The target is dienelactone hydrolase from Agaricales.

Target sequence: MSSNTGFCADCVKGVRHEGTPTGKWETIGGVQSYVATPEGDYPKDKVILYLADVFGPQLPNAQTVIPDYLNGDPIPADGLNPGSTFDLMKWLASHGKEQTRPPLDKVINALKEQGVKTFGAVGYCFGGRYVFDLAFENIISVAVANHPTFVQAPEDIEKYLTLSKAPLLINSCEFDERFPIEAQAITDSILGDGKFAPGYKRTYWEGCTHGFAVRGDLSNPKVKAGKEGAFDAAVKWFKEKL

Starting binder: GLLEKAIRDYQEFLREVEDPDIREKIRYMIRIKRQFMEYMEENGAEDDNVQTAMFLLLDIAYDELEELRREAQ

Predicted complex (target, then binder):
């Protein structure tokens, strides 16, 4: 296997998601966005913000919108190699919150102007952080975070309990340095057992590593179960809560 | 803290690897993280923009470490 696919690094490296895309590219609020539409009937006043790849799977719950929050400036494929002329330090200095959040805000505001009244969000890796931020600000009504990066337990979890009204699903796994077992347990202790009234659920996928919800070796049955299970859990969560 | 831990994880892996191309990439990634720590000191470690960029680097670093482990097998 020669492809490098399916992780948060893919979101910053310009690696295309494999498969046949079913959506269309649109400019929303001046931001290039990928829009996937359910087959059949769906609510026209609801959108799921999909915070991960350049394009993602079609969800049956509502239209999904993937904004380009890297402003068309991904890391080149060979940009992390020692001989590369790509300046990673300069790139990092120019992709802080002041650069990556405004495109997302532009898309959200434009969708509101088009009549969208209710937002859900599903995030992967670093995109999981934006799900938390949007929930803190009460911009989204339903939240799904897959193997999130930049979510600090207990601090961000306590903040979620206090500020958010969005039911939260976390899809998590056994081997994840960025959301490890200890953070998972702390999250359960703060939000679980009815302590977070809007609703909280965490799945756990044995044998999976960080990134499992978007890519992995599907010939491994545990990896396949984790990827499909995270998708199914998200669809169910949005069906129940959005 | 978190960048220092990422550097230690890379250093542990460096001790296990003999392939010179992989070793060079490990050392390069360690140097980048140290340069970013200096950047944080110069621009304020508590700044929201600096924190966001730090977590992007951590995400890049751990994805790359995982890939390098696969390549070394």
């Amino acid at each position: 296997m020669s492809s490098n696919t399916g992780f948060c690094a893919d979101c910053v490296k310009g690696v295309r998601h494999e498969g046949t895309p079913t959506g269309k590219w649109e400019t929303i609020g001046g931001v290039q966005s990928y829009v996937a539409t359910p087959e059949g009937d769906y609510p026209k006043d609801k959108v799921i913000l999909y915070l991960a790849d350049v394009f993602g799977p079609q969800l049956p719950n509502a239209q999904t919108v993937i904004p380009d929050y890297l402003n068309g400036d991904p890391i080149p494929a060979d940009g992390l190699n020692p001989g590369s002329t790509f300046d990673l330090m300069k790139w990092l200095a120019s992709h802080g919150k002041e650069q990556t959040r405004p495109p997302l805000d532009k898309v959200i505001n434009a969708l509101k102007e088009q009549g969208v009244k209710t937002f859900g969000a599903v995030g992967y890796c670093f995109g999981g952080r934006y799900v938390f931020d949007l929930a803190f600000e009460n911009i989204i009504s339903v939240a799904v975070a897959n193997h999130p990066t930049f979510v600090q337990a207990p601090e961000d979890i306590e903040k979620y309990l206090t500020l958010s009204k969005a039911p939260l699903l976390i899809n998590s796994c056994e081997f994840d340095e960025r959301f490890p077992i200890e953070a998972q347990a702390i999250t359960d202790s703060i939000l679980g057992d009815g302590k977070f009234a809007p609703g909280y659920k965490r799945t756990y996928w044995e044998g999976c590593t960080h990134g499992f919800a978007v890519r992995g070796d599907l010939s491994n049955p545990k990896v396949k179960a984790g990827k499909e299970g995270a998708f199914d859990a998200a669809v169910k969560w949005f069906k129940e809560k959005l | 803290g978190l960048l220092e831990k990422a550097i230690r994880d890379y250093q542990e892996f460096l001790r296990e690897v003999e392939d010179p191309d992989i070793r060079e990439k490990i050392r390069y990634m360690i140097r980048i993280k140290r340069q970013f720590m200096e950047y944080m000191e110069e621009n304020g470690a508590e700044d929201d923009n600096v924190q966001t960029a730090m977590f992007l680097l951590l995400d890049i670093a751990y994805d790359e470490l995982e890939e390098l482990r696969r390549e070394a097998q």

All structures here were computed rather than measured, so every effect on binding is a prediction.

## Variant 1: Y28N, I32V, F55R

Binding under Y28N, I32V and F55R was predicted to be severely impaired. In the starting design, our reference, the binder's second helix laid Tyr28 against target Leu80, Asn81 and Pro82, and Ile32 against Leu88. On its third helix, Phe55 met target Phe126, Phe150 and Gln152. The variant had no reliable placement on the target. Shrinking side chains and putting a charge beside aromatic rings could each have cost packing.

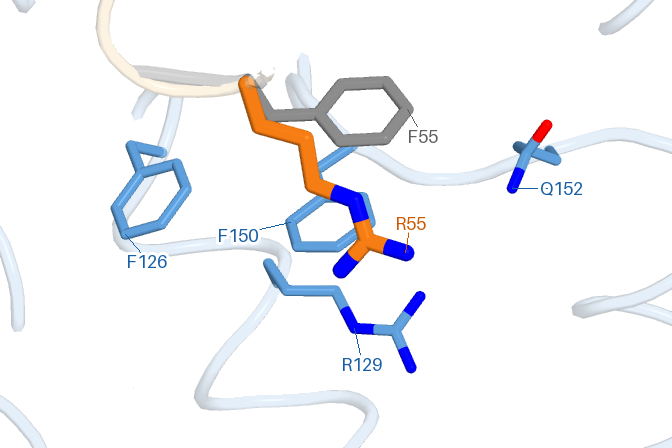
F55R overlaid on the reference pose, with the old side chain gray, the new one orange, and target residues Phe126, Arg129, Phe150 and Gln152 blue. Dashes in these pictures mark polar contacts in a single prediction; the text counts only contacts that most of the models share.

## Variant 2: F36V, I60M

My read on F36V with I60M was a large loss in predicted affinity. Binder Phe36 had covered target Met89 and Leu92, while Ile60 touched target Val12 and Leu80. No convincing complex emerged. Valine lacks the ring's reach and methionine is more flexible than isoleucine, so either might have loosened these hydrophobic contacts.

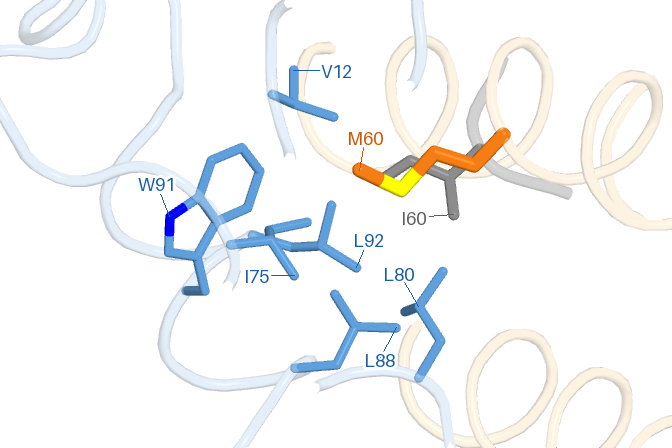
I60M overlaid on the reference pose, near target Val12, Ile75, Leu80 and Trp91.

## Variant 3: Y28M, N49L, R70Q

With Y28M, N49L and R70Q, predicted binding weakened sharply. On the binder's third helix, Asn49 had hydrogen-bonded to the backbone of target Lys97 and Glu98, whereas Arg70 had no consistent partner. The variant's position was uncertain, but losing the Asn49 amide or the Tyr28 ring seemed likelier causes than losing the arginine.

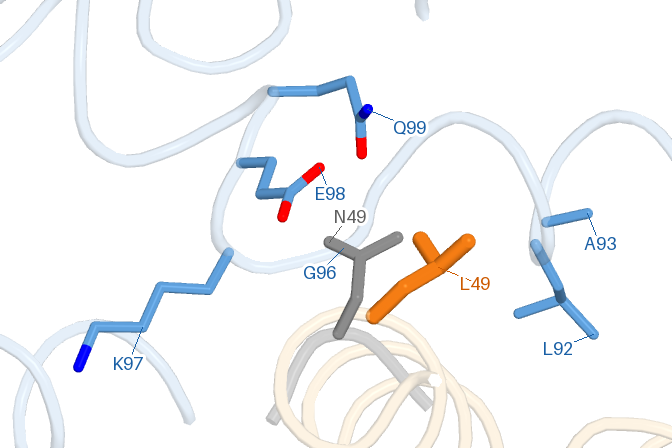
N49L superimposed on the reference pose, beside target Gly96, Lys97 and Glu98.

## Variant 4: D48W, F55M

Binding under D48W and F55M was modelled as much poorer. Binder Asp48 had formed a salt bridge with target Lys97, which tryptophan cannot replace, and methionine removed the ring that faced target Phe126 and Phe150. With no trustworthy pose, I could not apportion the damage.

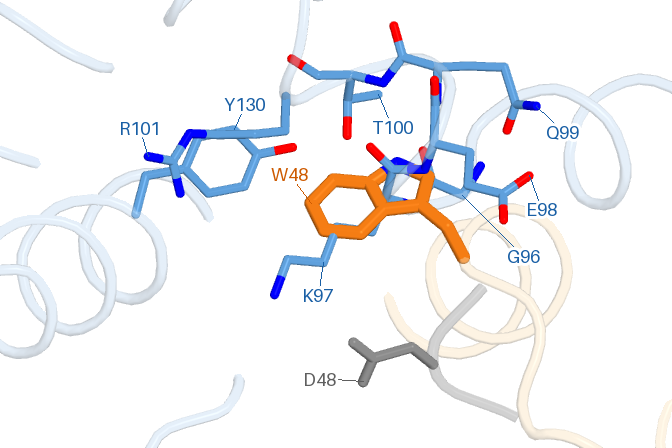
D48W overlaid on the reference pose, near target Lys97, Glu98 and Arg101.

## Variant 5: Y28D

I read Y28D as a loss in predicted affinity. The binder's tyrosine had offered a broad face to the target loop from Leu80 to Pro82, and the variant no longer docked convincingly. A short, charged aspartate probably could not cover that surface, and the asparagine and methionine tried earlier also lacked the ring.

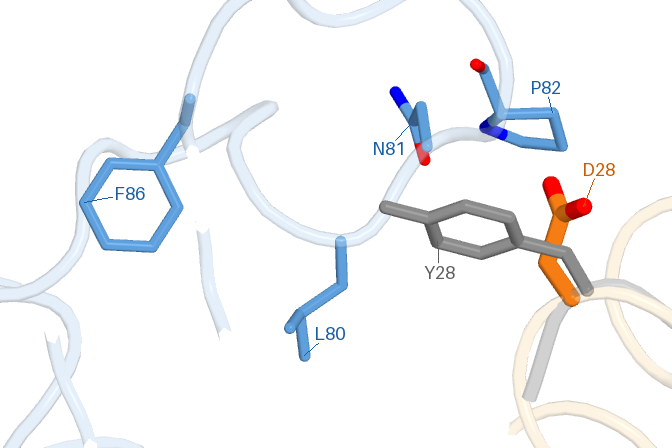
Y28D placed on the reference pose, beside target Leu80, Asn81, Pro82 and Phe86.

## Variant 6: K25A, T52D, R69L

With K25A, T52D and R69L, computed binding fell steeply. Binder Lys25 had touched target Pro82, Thr52 had sat against target Gly96, Lys97 and Phe126, and Arg69 had no regular contact. The new arrangement was unresolved. A carboxylate at 52 might have been costly to bury, even near a lysine, but it was not tested alone.

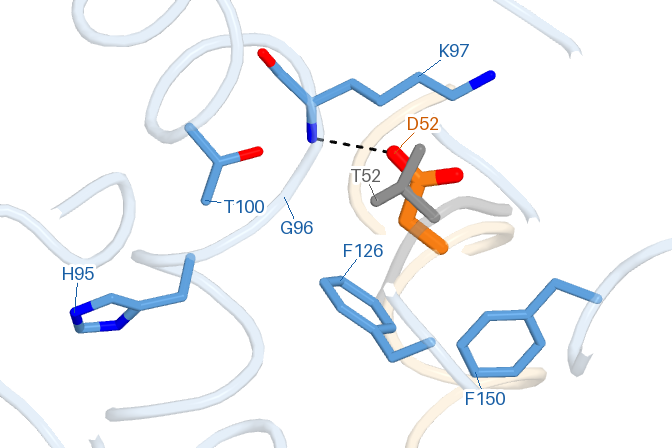
T52D among target His95, Gly96, Lys97 and Phe126.

## Variant 7: E64P

Binding under E64P was expected to suffer badly. Binder Glu64 had paired with target Lys13, and the variant found no dependable binding mode. Besides removing the charge, proline lacks the backbone NH that a helix needs, so it probably distorted the third helix, which supplied most of the interface.

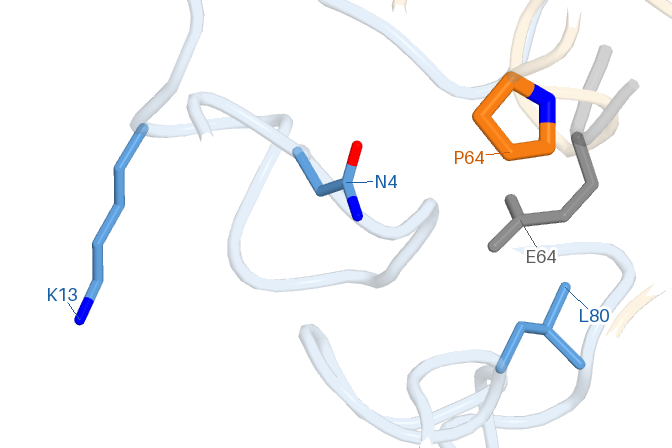
E64P near target Asn4, Lys13 and Leu80.

## Variant 8: D48L, N49L, L56E

My read on D48L, N49L and L56E was a major drop in predicted affinity. The leucines removed the binder's polar links to target Lys97 and Glu98, while glutamate put a charge where Leu56 had nestled against target His95 and Phe126. Any of these could explain why the model gave no clear pose.

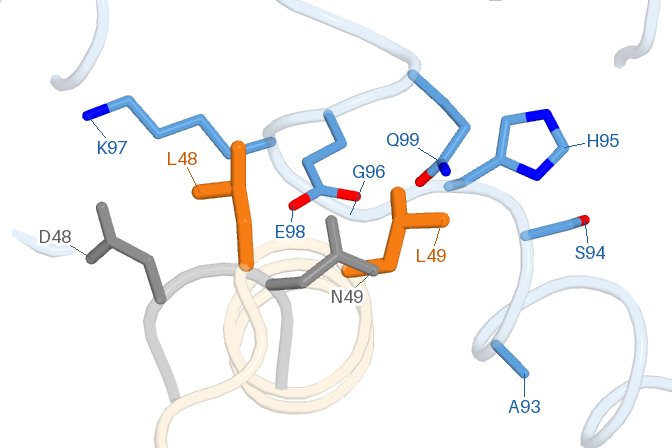
N49L and D48L overlaid on the reference pose, along target Gly96, Lys97, Glu98 and Gln99.

## Variant 9: N49L

With N49L alone, predicted binding weakened drastically, and the binder had no well-defined placement. Leucine is close to asparagine in size, but its side chain cannot hydrogen-bond to the backbone of target Lys97 and Glu98. I inferred that those bonds anchored this end of the helix. This mutation could have been enough to account for variants 3 and 8.

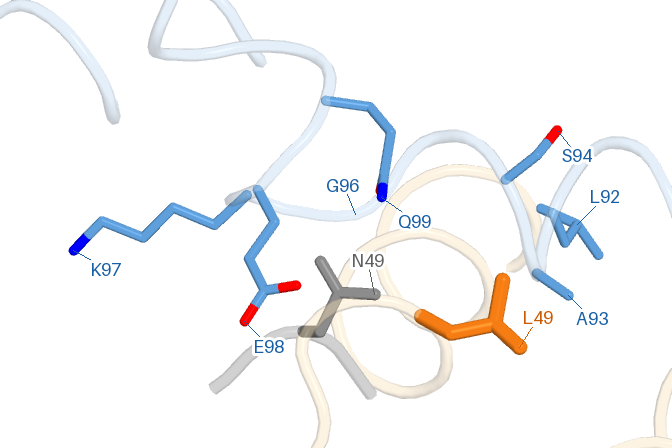
N49L superimposed on the reference pose, beside target Ala93, Gly96, Lys97 and Glu98.

## Variant 10: I60Y

Binding under I60Y was predicted to be heavily impaired. The binder's isoleucine had fitted against target Val12 and Leu80, and the tyrosine variant could not be placed reliably. Since the methionine-containing variant also fared poorly, I suspected that this site preferred a compact, branched side chain.

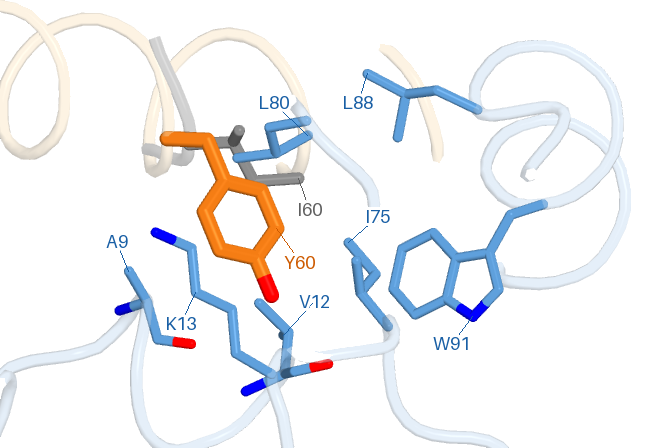
I60Y overlaid on the reference pose, near target Val12, Ile75, Leu80 and Trp91.

## Variant 11: Y28I, L57Q, E64P

I took Y28I, L57Q and E64P to be a large loss in predicted affinity. Glutamine made a polar residue of binder Leu57, which had leaned on target Leu92, and isoleucine removed the ring at 28. No credible pose remained, but the proline had done as much by itself, so little could be learned about the others.

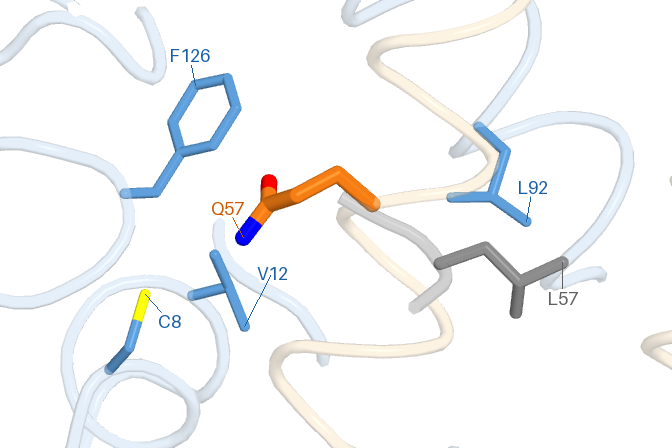
L57Q placed on the reference pose, with target Cys8, Val12, Leu92 and Phe126.

## Variant 12: A53Q, F55L

With A53Q and F55L, predicted binding improved. Binder Ala53 had simply touched target Leu92. Glutamine kept that contact, reached Gly96 and hydrogen-bonded to the backbone of Leu92 and Ala93. Binder Leu55 stayed against target Phe126 and Phe150, exchanging Gln152 for Arg129, so a ring was not essential there.

Binder Leu2, Leu58 and Tyr62 also closed around target Phe150, while Ile32 lost target Leu88 and Tyr39 lost target Ala93. Either the new hydrogen bonds or the repacking could have produced the gain. This variant became the reference.

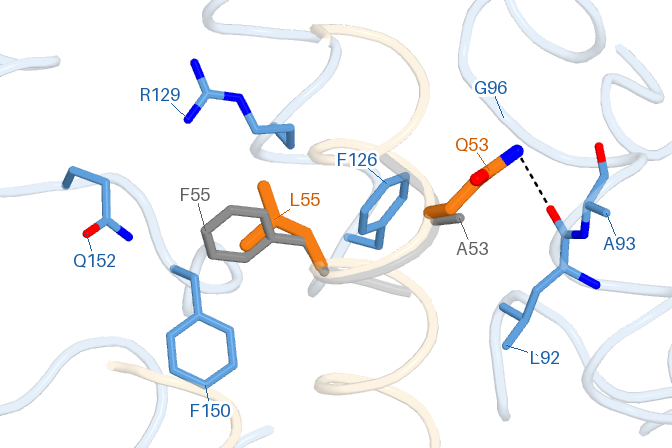
F55L and A53Q with target Leu92, Ala93, Gly96, Phe126, Arg129 and Phe150.

## Variant 13: E64R

Binding under E64R was predicted to improve. In the current reference, binder Glu64 rested on target Leu80 and no longer showed the salt bridge to Lys13. Arginine kept the Leu80 contact and added a hydrogen bond to target Asn81. Its long stem and polar tip apparently suited a loop offering both kinds of surface, and it was carried into the new reference.

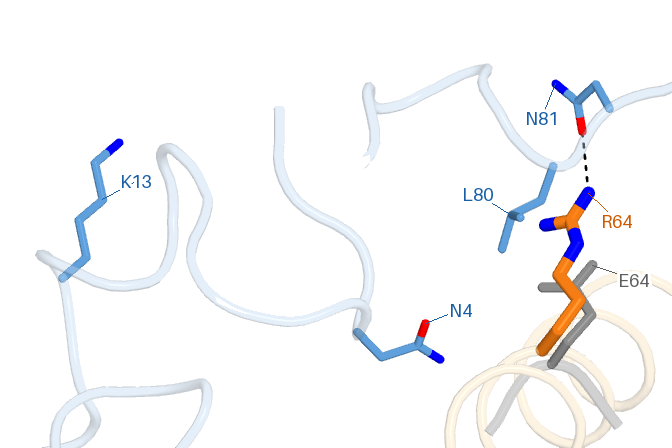
E64R near target Lys13, Leu80 and Asn81.

## Variant 14: E24A, L56W, D59E

My read on E24A, L56W and D59E was a gain in predicted affinity. Binder Trp56 retained leucine's contacts with target His95 and Phe126 and extended to Leu70 and Trp91, suggesting there had been room to fill. Binder Ile60 now met Trp91 as well.

Binder Glu59 kept aspartate's hydrogen bonds to target Thr149 and Arg178, and the Arg178 salt bridge, while the longer side chain added a hydrogen bond to the Phe126 backbone. Binder Ala24 only grazed target Pro82, where glutamate had made fuller contact. The individual contributions were not separable, and all three mutations entered the reference.

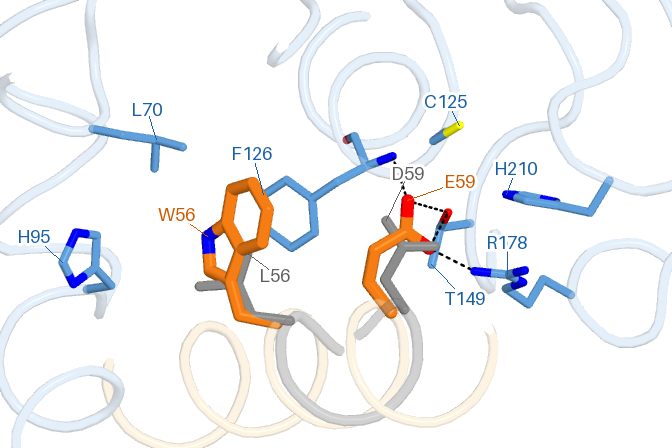
D59E and L56W among target Leu70, His95, Phe126, Thr149 and Arg178.

## Variant 15: L57K

With L57K, modelled binding weakened greatly. Binder Leu57 had lain against target Leu92, and lysine left the complex without a credible pose. Losing a well-fitted hydrophobic side chain was the likely cause, perhaps compounded by burying a charge.

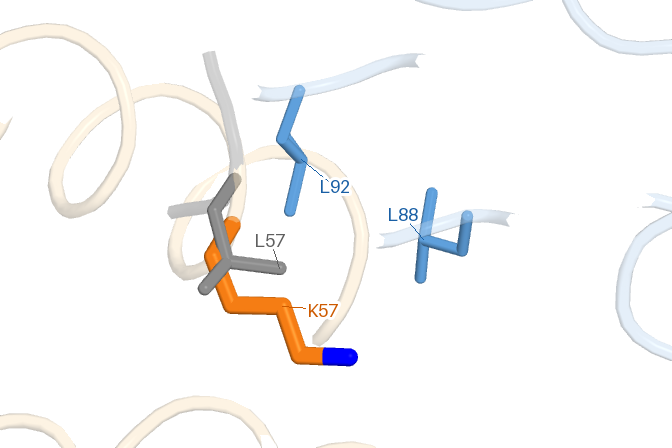
L57K beside target Leu88 and Leu92.

## Variant 16: M29R, L57G, R64A

Binding under M29R, L57G and R64A was predicted to be much worse. On the binder's second helix, Arg29 pressed against target Leu80 and hydrogen-bonded to its backbone, where methionine had hardly made contact. Binder Tyr39 also regained target Ala93.

However, binder Gly57 scarcely reached target Leu92, Ala64 gave up target Leu80 and Asn81, and Gln53 lost its hydrogen bond to Leu92. Those losses, and glycine's tendency to loosen helices, plausibly outweighed the additions. The reference stayed as it was.

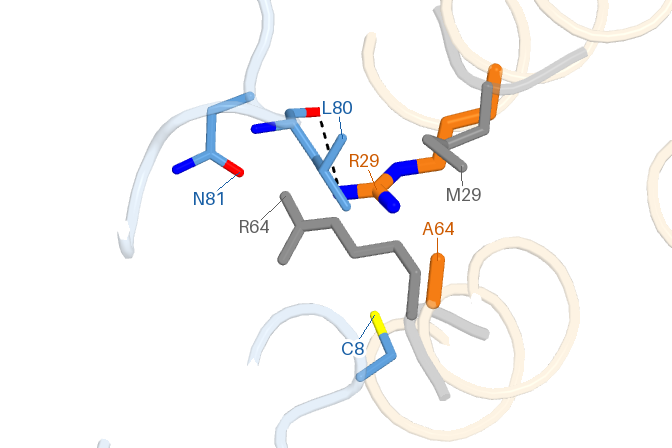
R64A and M29R near target Cys8, Leu80 and Asn81.

## What the target wants from a binder

The best design was variant 14, carrying E24A, A53Q, F55L, L56W, D59E and E64R. It had a confidently modelled interface and was predicted to bind far better than the start.

Final binder: GLLEKAIRDYQEFLREVEDPDIRAKIRYMIRIKRQFMEYMEENGAEDDNVQTQMLWLLEIAYDRLEELRREAQ

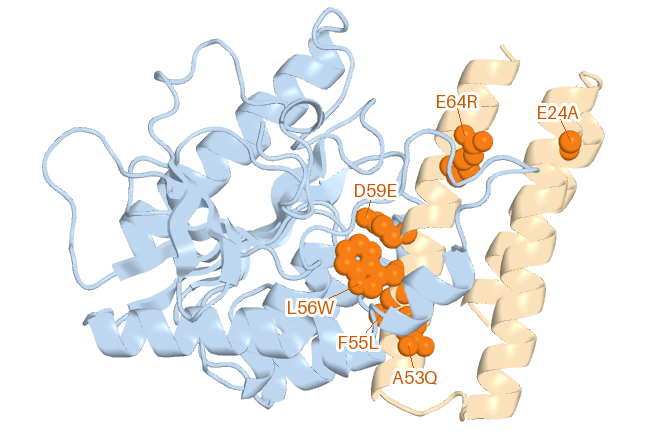
The whole final complex, with the target pale blue, the binder pale orange and the side chains that differ from the start as orange spheres.

The predictions favored an unbroken third helix with a hydrophobic center. That meant leucine at binder position 55 against target Phe126 and Phe150, tryptophan at 56 reaching Leu70 and Trp91, leucine at 57 on Leu92, and isoleucine at 60 against Ile75, Leu80 and Trp91. The second helix added Tyr28 on target Leu80 to Pro82, Ile32 on Leu88, and Phe36 on Met89 and Leu92.

Around this center, they favored polar side chains with specific partners. Binder Asn49 and Gln53 hydrogen-bonded to the target's backbone, and Arg64 to target Asn81. Binder Asp48 paired with target Lys97, and Glu59 and Asp63 with target Arg178. The evidence was firmest for positions 28, 49, 57, 60 and 64, which were each mutated alone.

The changes to avoid, on these predictions, were removing the ring at 28 or the amide at 49, adding charge at 57, forcing a bulky aromatic into 60, and interrupting the helix with proline at 64.